The target is a four helix bundle protein from the Bacteroidota/Chlorobiota group.

Target sequence: MANELEDRLFNFSIRIIGGVRKLPNEKEYKVIAYQLIKSATSVGANYQEAQGAVSQADFTNKIGLCLKEIRETNYWIRIIIAIYHNEKTDWETLKQESNELKNILASIYNKMKLKK

Starting nanobody, numbered sequentially along the chain: QVQLQESGGGLVQPGGSLRLSCAASGFSFSDYTMYWVRQAPEKGLEWVSTISANGRDTYYKDSVKGRFTVSRDNAKNTLYLQMNSLKPEDAAQYYCAKIYYDVDDDTILVSKAFYRGQGTQVTVSS

Computed backbone of the complex, before any changes:
Amino acid sequence: MANELEDRLFNFSIRIIGGVRKLPNEKEYKVIAYQLIKSATSVGANYQEAQGAVSQADFTNKIGLCLKEIRETNYWIRIIIAIYHNEKTDWETLKQESNELKNILASIYNKMKLKK
Amino acid sequence: QVQLQESGGGLVQPGGSLRLSCAASGFSFSDYTMYWVRQAPEKGLEWVSTISANGRDTYYKDSVKGRFTVSRDNAKNTLYLQMNSLKPEDAAQYYCAKIYYDVDDDTILVSKAFYRGQGTQVTVSS
């Protein structure tokens, strides 16, 4: 139960990697794929770090890093949707999940920032 | 403040139909997966249906497949459940819900729960 968001973020990373594997082996796709995998996996990695936080401030900062990375991930997915015309349903599903994860992480971040 | 308000419940005969509505406010409704759950007397919460944020993917508990239809209107921030061919076992308090991740102040532990409204009662009498 305590790890349910962690598992969700891990599964999201795996699904992103799966989607990237289907992209064309062309220069513009290689650049985007590298950036997308980096940012998407960093969300989960920073969330893992947050679970080991030593203070509320440390936790909040790590969640802020997650939020930064999920926003970047959403951006790269939107670029793929705009230029890649295959697997549209799959990429739209990934965009949708990234938006929900962004809102979840933002809600956590804002709740912690309001606590004093 | 997140608010979910269910309506449309009532008393119906077996085989009848009801349409439940859920008015949502206080959050970005169109960005969230939404759920219908129900609770019969002396039972825990039971999952009924799921609908994706954009409304394209729908999922149902096996016992309601073919009888219930979930839908949403993101422009009106409203979730719907069309219930046809109602059976006595469908009688319950019905809630619309979204997944909520809470953070405990002291432990910094993140836990998953449902954020839900007050519900609307569906009664099926023979």

All structures and binding effects here come from computation, not from experiment.

The first trial introduced S52N, D105E and I108L, which were predicted to make the binder less potent than the starting design. Originally, binder Asp105 formed a salt bridge with target Lys115 and a backbone hydrogen bond to target Gln56. Binder Ile108 lay against target Gln56 and Phe59, while binder Ser52 only grazed target Gln96. The variant could not be placed reliably, so its contacts offered no explanation, and the starting design remained the current lead.

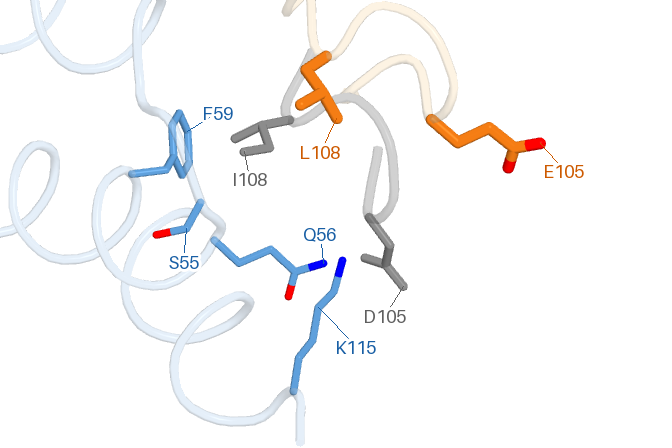
I108L and D105E overlaid on the earlier pose near target Gln56, Phe59 and Lys115, with old side chains gray, new ones orange and target residues blue. Only one of the repeated predictions is pictured each time, with dashes for its possible hydrogen bonds; the discussion ignores those that don't recur across predictions.

With D105E, I108L and S111T in place in trial 2, predicted binding rose sharply. The binder's longer Glu105 kept the backbone bond to target Gln56 and, although the salt bridge went, lay along target Lys111 as well as Lys115. Binder Leu108 retained its predecessor's partners, Thr111 made no lasting contact, and Ala53 stopped packing against target Gln96. Broader packing along the lysines may have helped, but trial 1 shared D105E and I108L, so the residues at binder positions 52 or 111 apparently mattered too. All three mutations were carried forward.

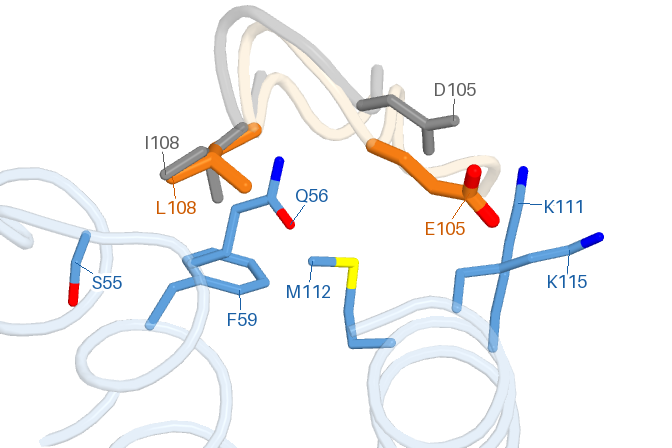
I108L and D105E beside target Gln56, Phe59, Lys111 and Lys115.

Carrying I99A, E105P and L108I, the trial 3 nanobody was predicted to be a much weaker binder than the current lead. Binder Ile99 had made no steady contact, but Glu105 and Leu108 had held CDR3 against the patch around target Gln56. No dependable pose emerged. Proline restricts the backbone and removes its amide hydrogen, so it may have distorted the loop.

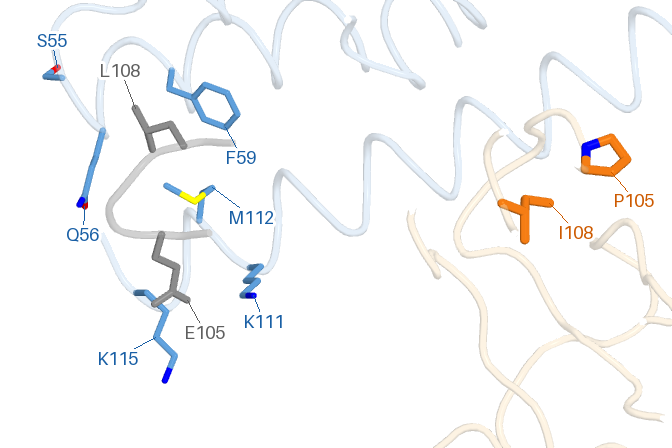
E105P and L108I overlaid on the earlier pose near target Gln56, Phe59 and Lys115.

In trial 4, placing Y32S, D102Y and L108G in the current lead shifted computed binding very unfavorably. Binder Tyr32 had rested on target Asn103, binder Asp102 had paired with target Lys111, and binder Leu108 had covered target Phe59. The new arrangement was uncertain, but removing a complementary charge along with two packing side chains was a plausible cause.

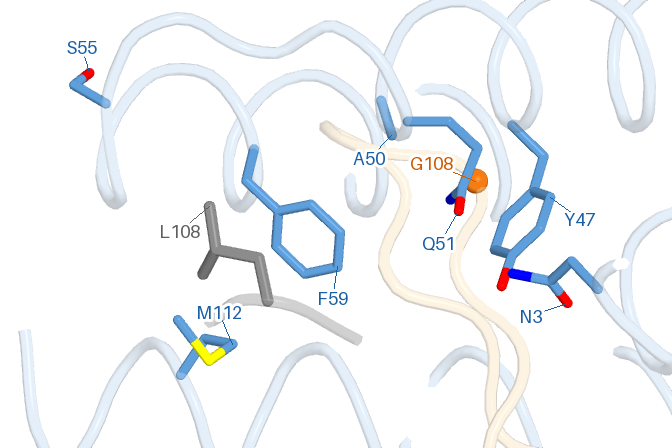
L108G overlaid on the earlier pose, with target Tyr47, Ser55, Phe59 and Met112.

Trial 5 combined D102L, E105H and L108V, which were expected to render the binder far less potent. The model gave no trustworthy placement. The binder's Asp102 and Glu105 had faced target Lys111, with Glu105 also reaching target Lys115, so I suspect that losing both acids suited this basic surface poorly. Valine also offered less reach toward target Phe59.

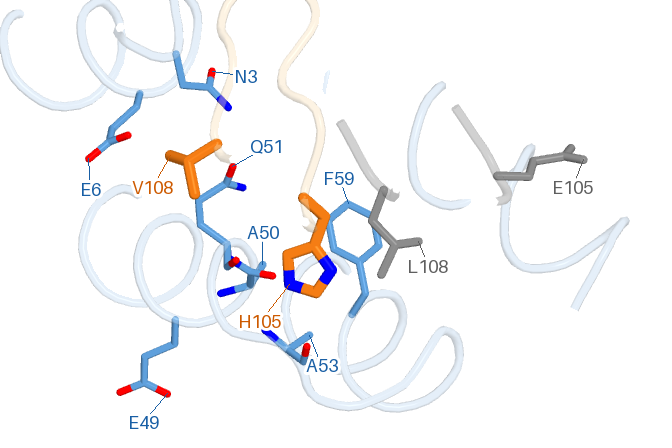
E105H and L108V overlaid on the earlier pose, with target Ala50, Gln51 and Phe59.

With N54S, D57Q and V110M in trial 6, modelled binding fell steeply. In the current lead, binder Asn54 packed against target Gln96 and made a backbone hydrogen bond to it, binder Asp57 hydrogen-bonded to target Thr93, and binder Val110 sat against target Ile108. Both CDR2 and CDR3 could have been disturbed, but without a reliable pose the effects could not be traced.

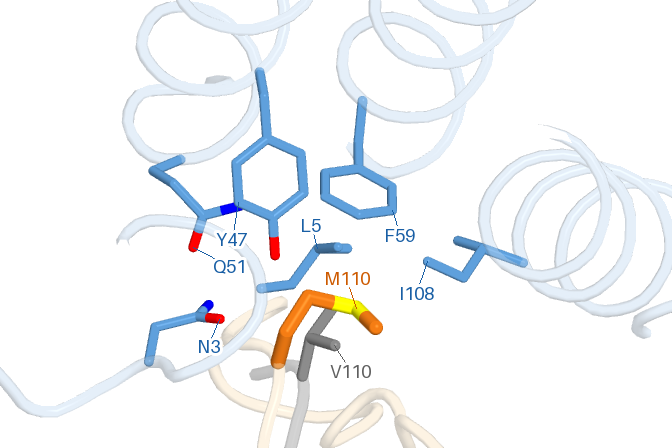
V110M among target Leu5, Tyr47, Phe59 and Ile108.

Bearing Y32L, N54Q and Y101F, the trial 7 design was computed to bind much more weakly than the current lead. Binder Phe101 kept the ring's contacts with target Leu5 and Ile104 and added Glu4, but lacked the hydroxyl to bond with target Arg8. Binder Gln54 lost hold of target Gln96, and binder Leu32 met target Glu100 instead of Asn103. The bond from binder Asp57 to target Thr93 also disappeared. The new packing apparently could not repay the lost hydrogen bonds.

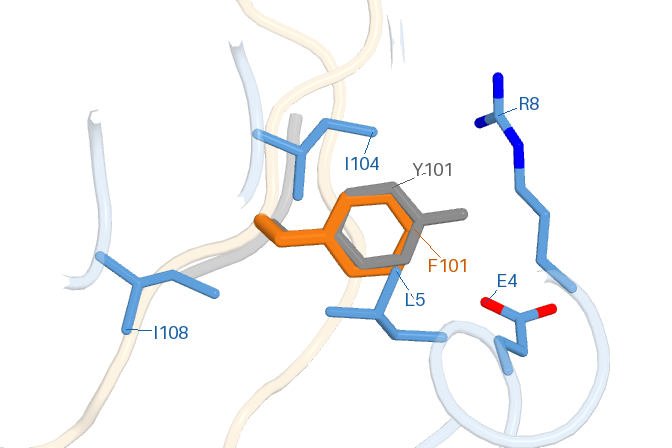
Y101F beside target Glu4, Leu5, Arg8 and Ile104.

Y32S, D102Y and E105P, introduced together in trial 8, moved predicted binding far in the unfavorable direction. Again no pose was convincing. Binder Leu108 was retained this time, which did not compensate for shrinking Tyr32, removing the acid that paired with target Lys111 and constraining the backbone near target Gln56.

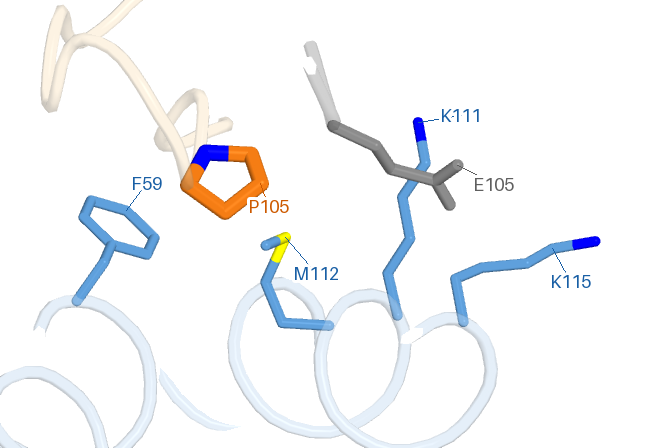
E105P overlaid on the earlier pose near target Phe59, Lys111, Met112 and Lys115.

In trial 9, N54G, Y101F and L108F were predicted to leave the binder much less potent. Binder Phe108 reached target Ser55 and Met112 in addition to Gln56 and Phe59, but the nanobody shifted and its Asp57 lost target Thr93. Binder Gly54 kept only the backbone bond to target Gln96, and binder Phe101 again lacked the bond to target Arg8. The larger ring at 108 may have gained its contacts at the expense of the overall fit.

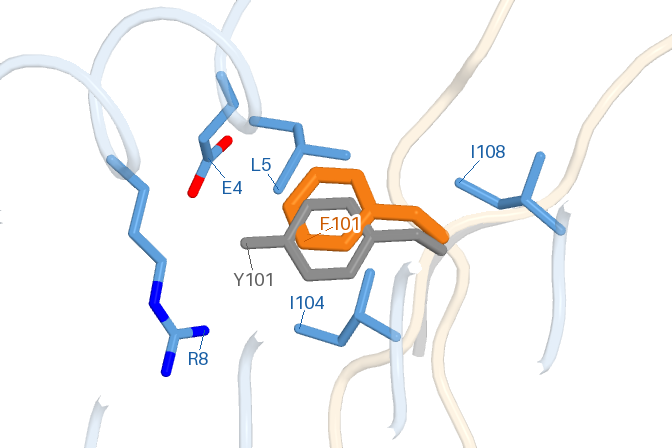
Y101F with target Leu5, Arg8, Ile104 and Ile108.

With R56L, D57R and V110L in trial 10, computed binding dropped markedly. Binder Leu56 gave up a marginal contact with target Glu92, and binder Arg57 exchanged the hydrogen bond to target Thr93 for a salt bridge with target Asp90. Binder Leu110 still rested on target Ile108. These modest changes did not explain so large a loss.

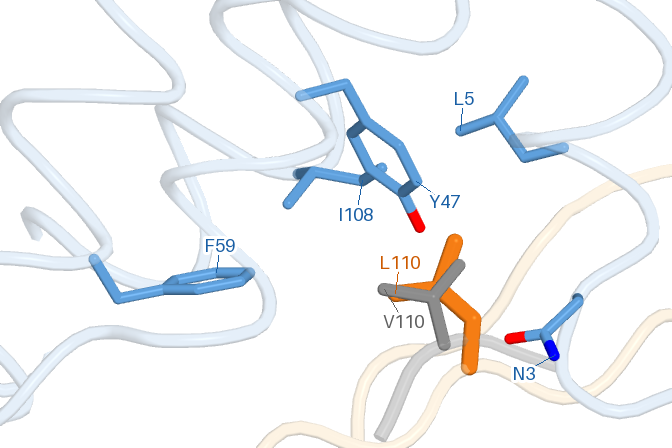
V110L among target Leu5, Tyr47, Phe59 and Ile108.

Carrying S52N, L109K and A113G, the trial 11 nanobody was predicted to be a stronger binder than the current lead. Binder Asn52 only brushed target Thr93 and Gln96, and binder positions 109 and 113 had no steady contact before or after. Elsewhere, binder Tyr101 gained a hydrogen bond to the backbone of target Asn3, suggesting an indirect effect on how CDR3 settled. S52N, also present in trial 1, was evidently acceptable in this setting. This design became the current lead.

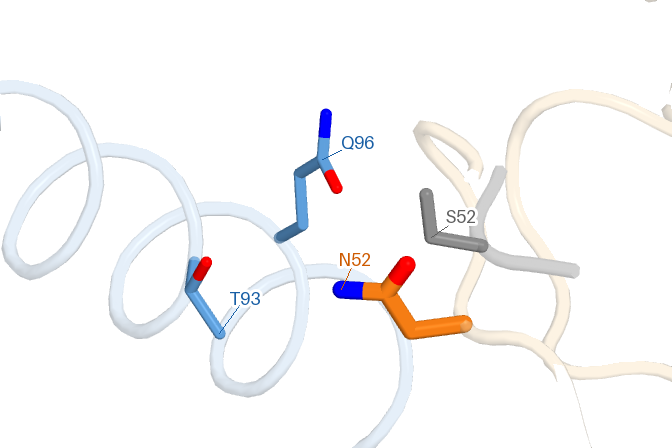
S52N beside target Thr93 and Gln96.

Placed in that lead in trial 12, Y32N, D102G and V103D shifted modelled binding strongly for the worse. Binder Val103 had nestled among target Phe59, Ile108, Lys111 and Met112, while binder Tyr32 had leaned on target Glu100. The variant's position was unresolved, but putting a carboxylate into a largely nonpolar site was probably costly, as was deleting the neighboring salt bridge to target Lys111.

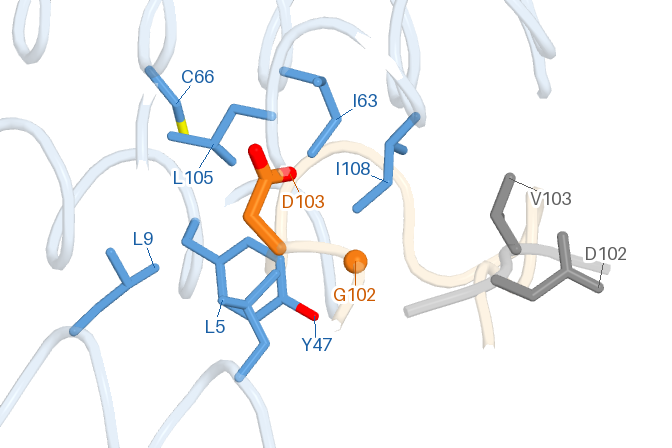
V103D and D102G overlaid on the earlier pose, with target Leu5, Tyr47 and Ile108.

Trial 13 brought N52Y, Y101S and V103W, which were expected to reduce potency greatly. No pose could be trusted. Serine at binder position 101 lacked the ring that had covered target Glu4, Leu5 and Ile104, and probably the reach to target Arg8. Tryptophan may have been too bulky for the valine's site beside target Phe59.

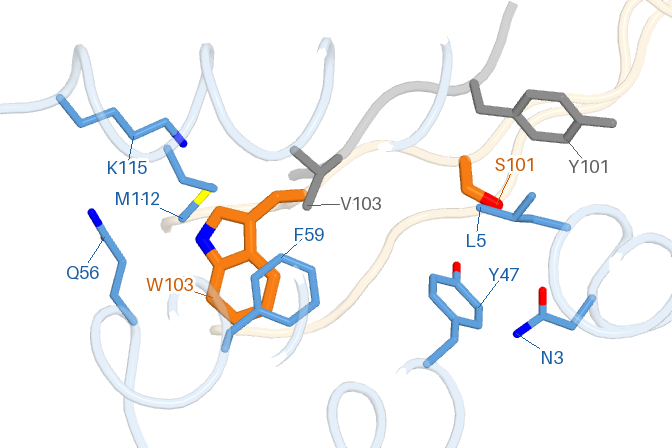
V103W and Y101S with target Leu5, Tyr47, Phe59 and Met112.

With T50S, N54R and L108D in trial 14, predicted binding fell a long way. Binder position 50 made no steady contact either way. Binder Arg54 kept the packing and backbone bond to target Gln96 and reached target Glu92, but lost asparagine's additional hydrogen bond to Gln96. Binder Asp108 still touched target Gln56 and Phe59, though a charge was presumably a poor partner for that aromatic ring.

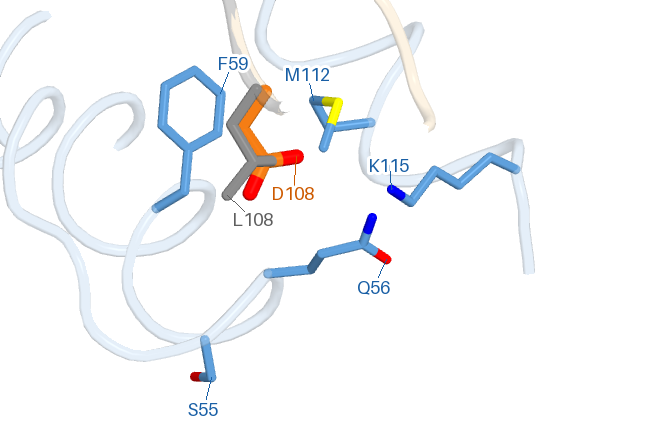
L108D beside target Gln56, Phe59 and Met112.

Bearing N52S, E105I and L108G, the trial 15 design was computed to be a weaker binder than the current lead. Binder Ile105 packed against target Lys111 and Met112 but lost Lys115 and the backbone bond to Gln56, and binder Gly108 scarcely reached target Phe59. Binder Ser52 made no lasting contact, and binder Tyr101 came away from target Glu4. Together these changes suggested a looser grip by CDR3.

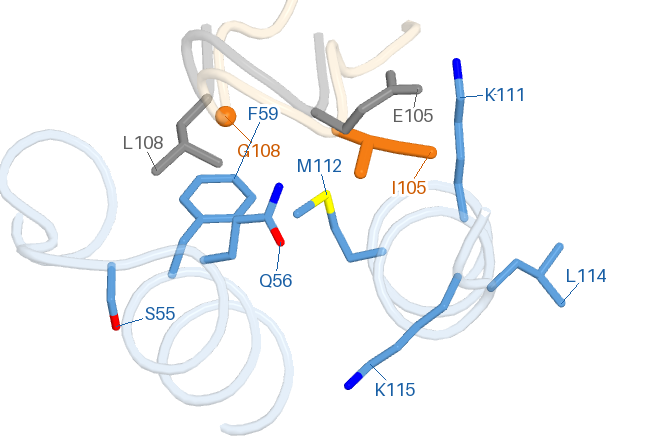
E105I and L108G near target Gln56, Phe59, Lys111, Met112 and Lys115.

The best design overall came from trial 11 and carried S52N, D105E, I108L, L109K, S111T and A113G. It was predicted to bind far better than the start, with moderate confidence in the modelled interface.

Final sequence: QVQLQESGGGLVQPGGSLRLSCAASGFSFSDYTMYWVRQAPEKGLEWVSTINANGRDTYYKDSVKGRFTVSRDNAKNTLYLQMNSLKPEDAAQYYCAKIYYDVDEDTLKVTKGFYRGQGTQVTVSS

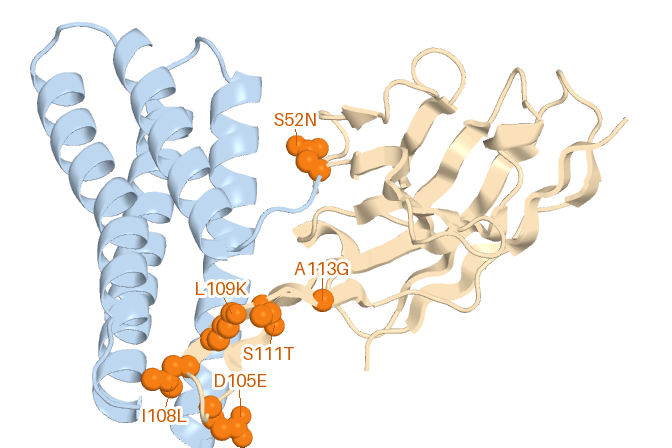
The final complex, with the target pale blue, the binder pale orange and side chains that differ from the start as orange spheres.

Because mutations always came in threes, the preferences at single positions remained inferences. The predictions favored an interface carried mainly by the binder's CDR3. There they favored tyrosine at 101, with its ring on target Leu5 and Ile104 and a hydrogen bond to target Arg8, and acids at 102 and 105 facing target Lys111 and Lys115. They also favored aliphatic side chains of modest size, the binder's Val103, Leu108 and Val110, over the nonpolar surface around target Phe59 and Ile108. Outside CDR3, binder Tyr32 and the unvaried Thr33 engaged target Glu100, and the short amide of binder Asn54 suited target Gln96. Designs fared worse in the predictions when they removed the Tyr101 hydroxyl or either acid, replaced Tyr32 or Asn54, put proline at 105, or brought charge, extra bulk or glycine to the aliphatic positions.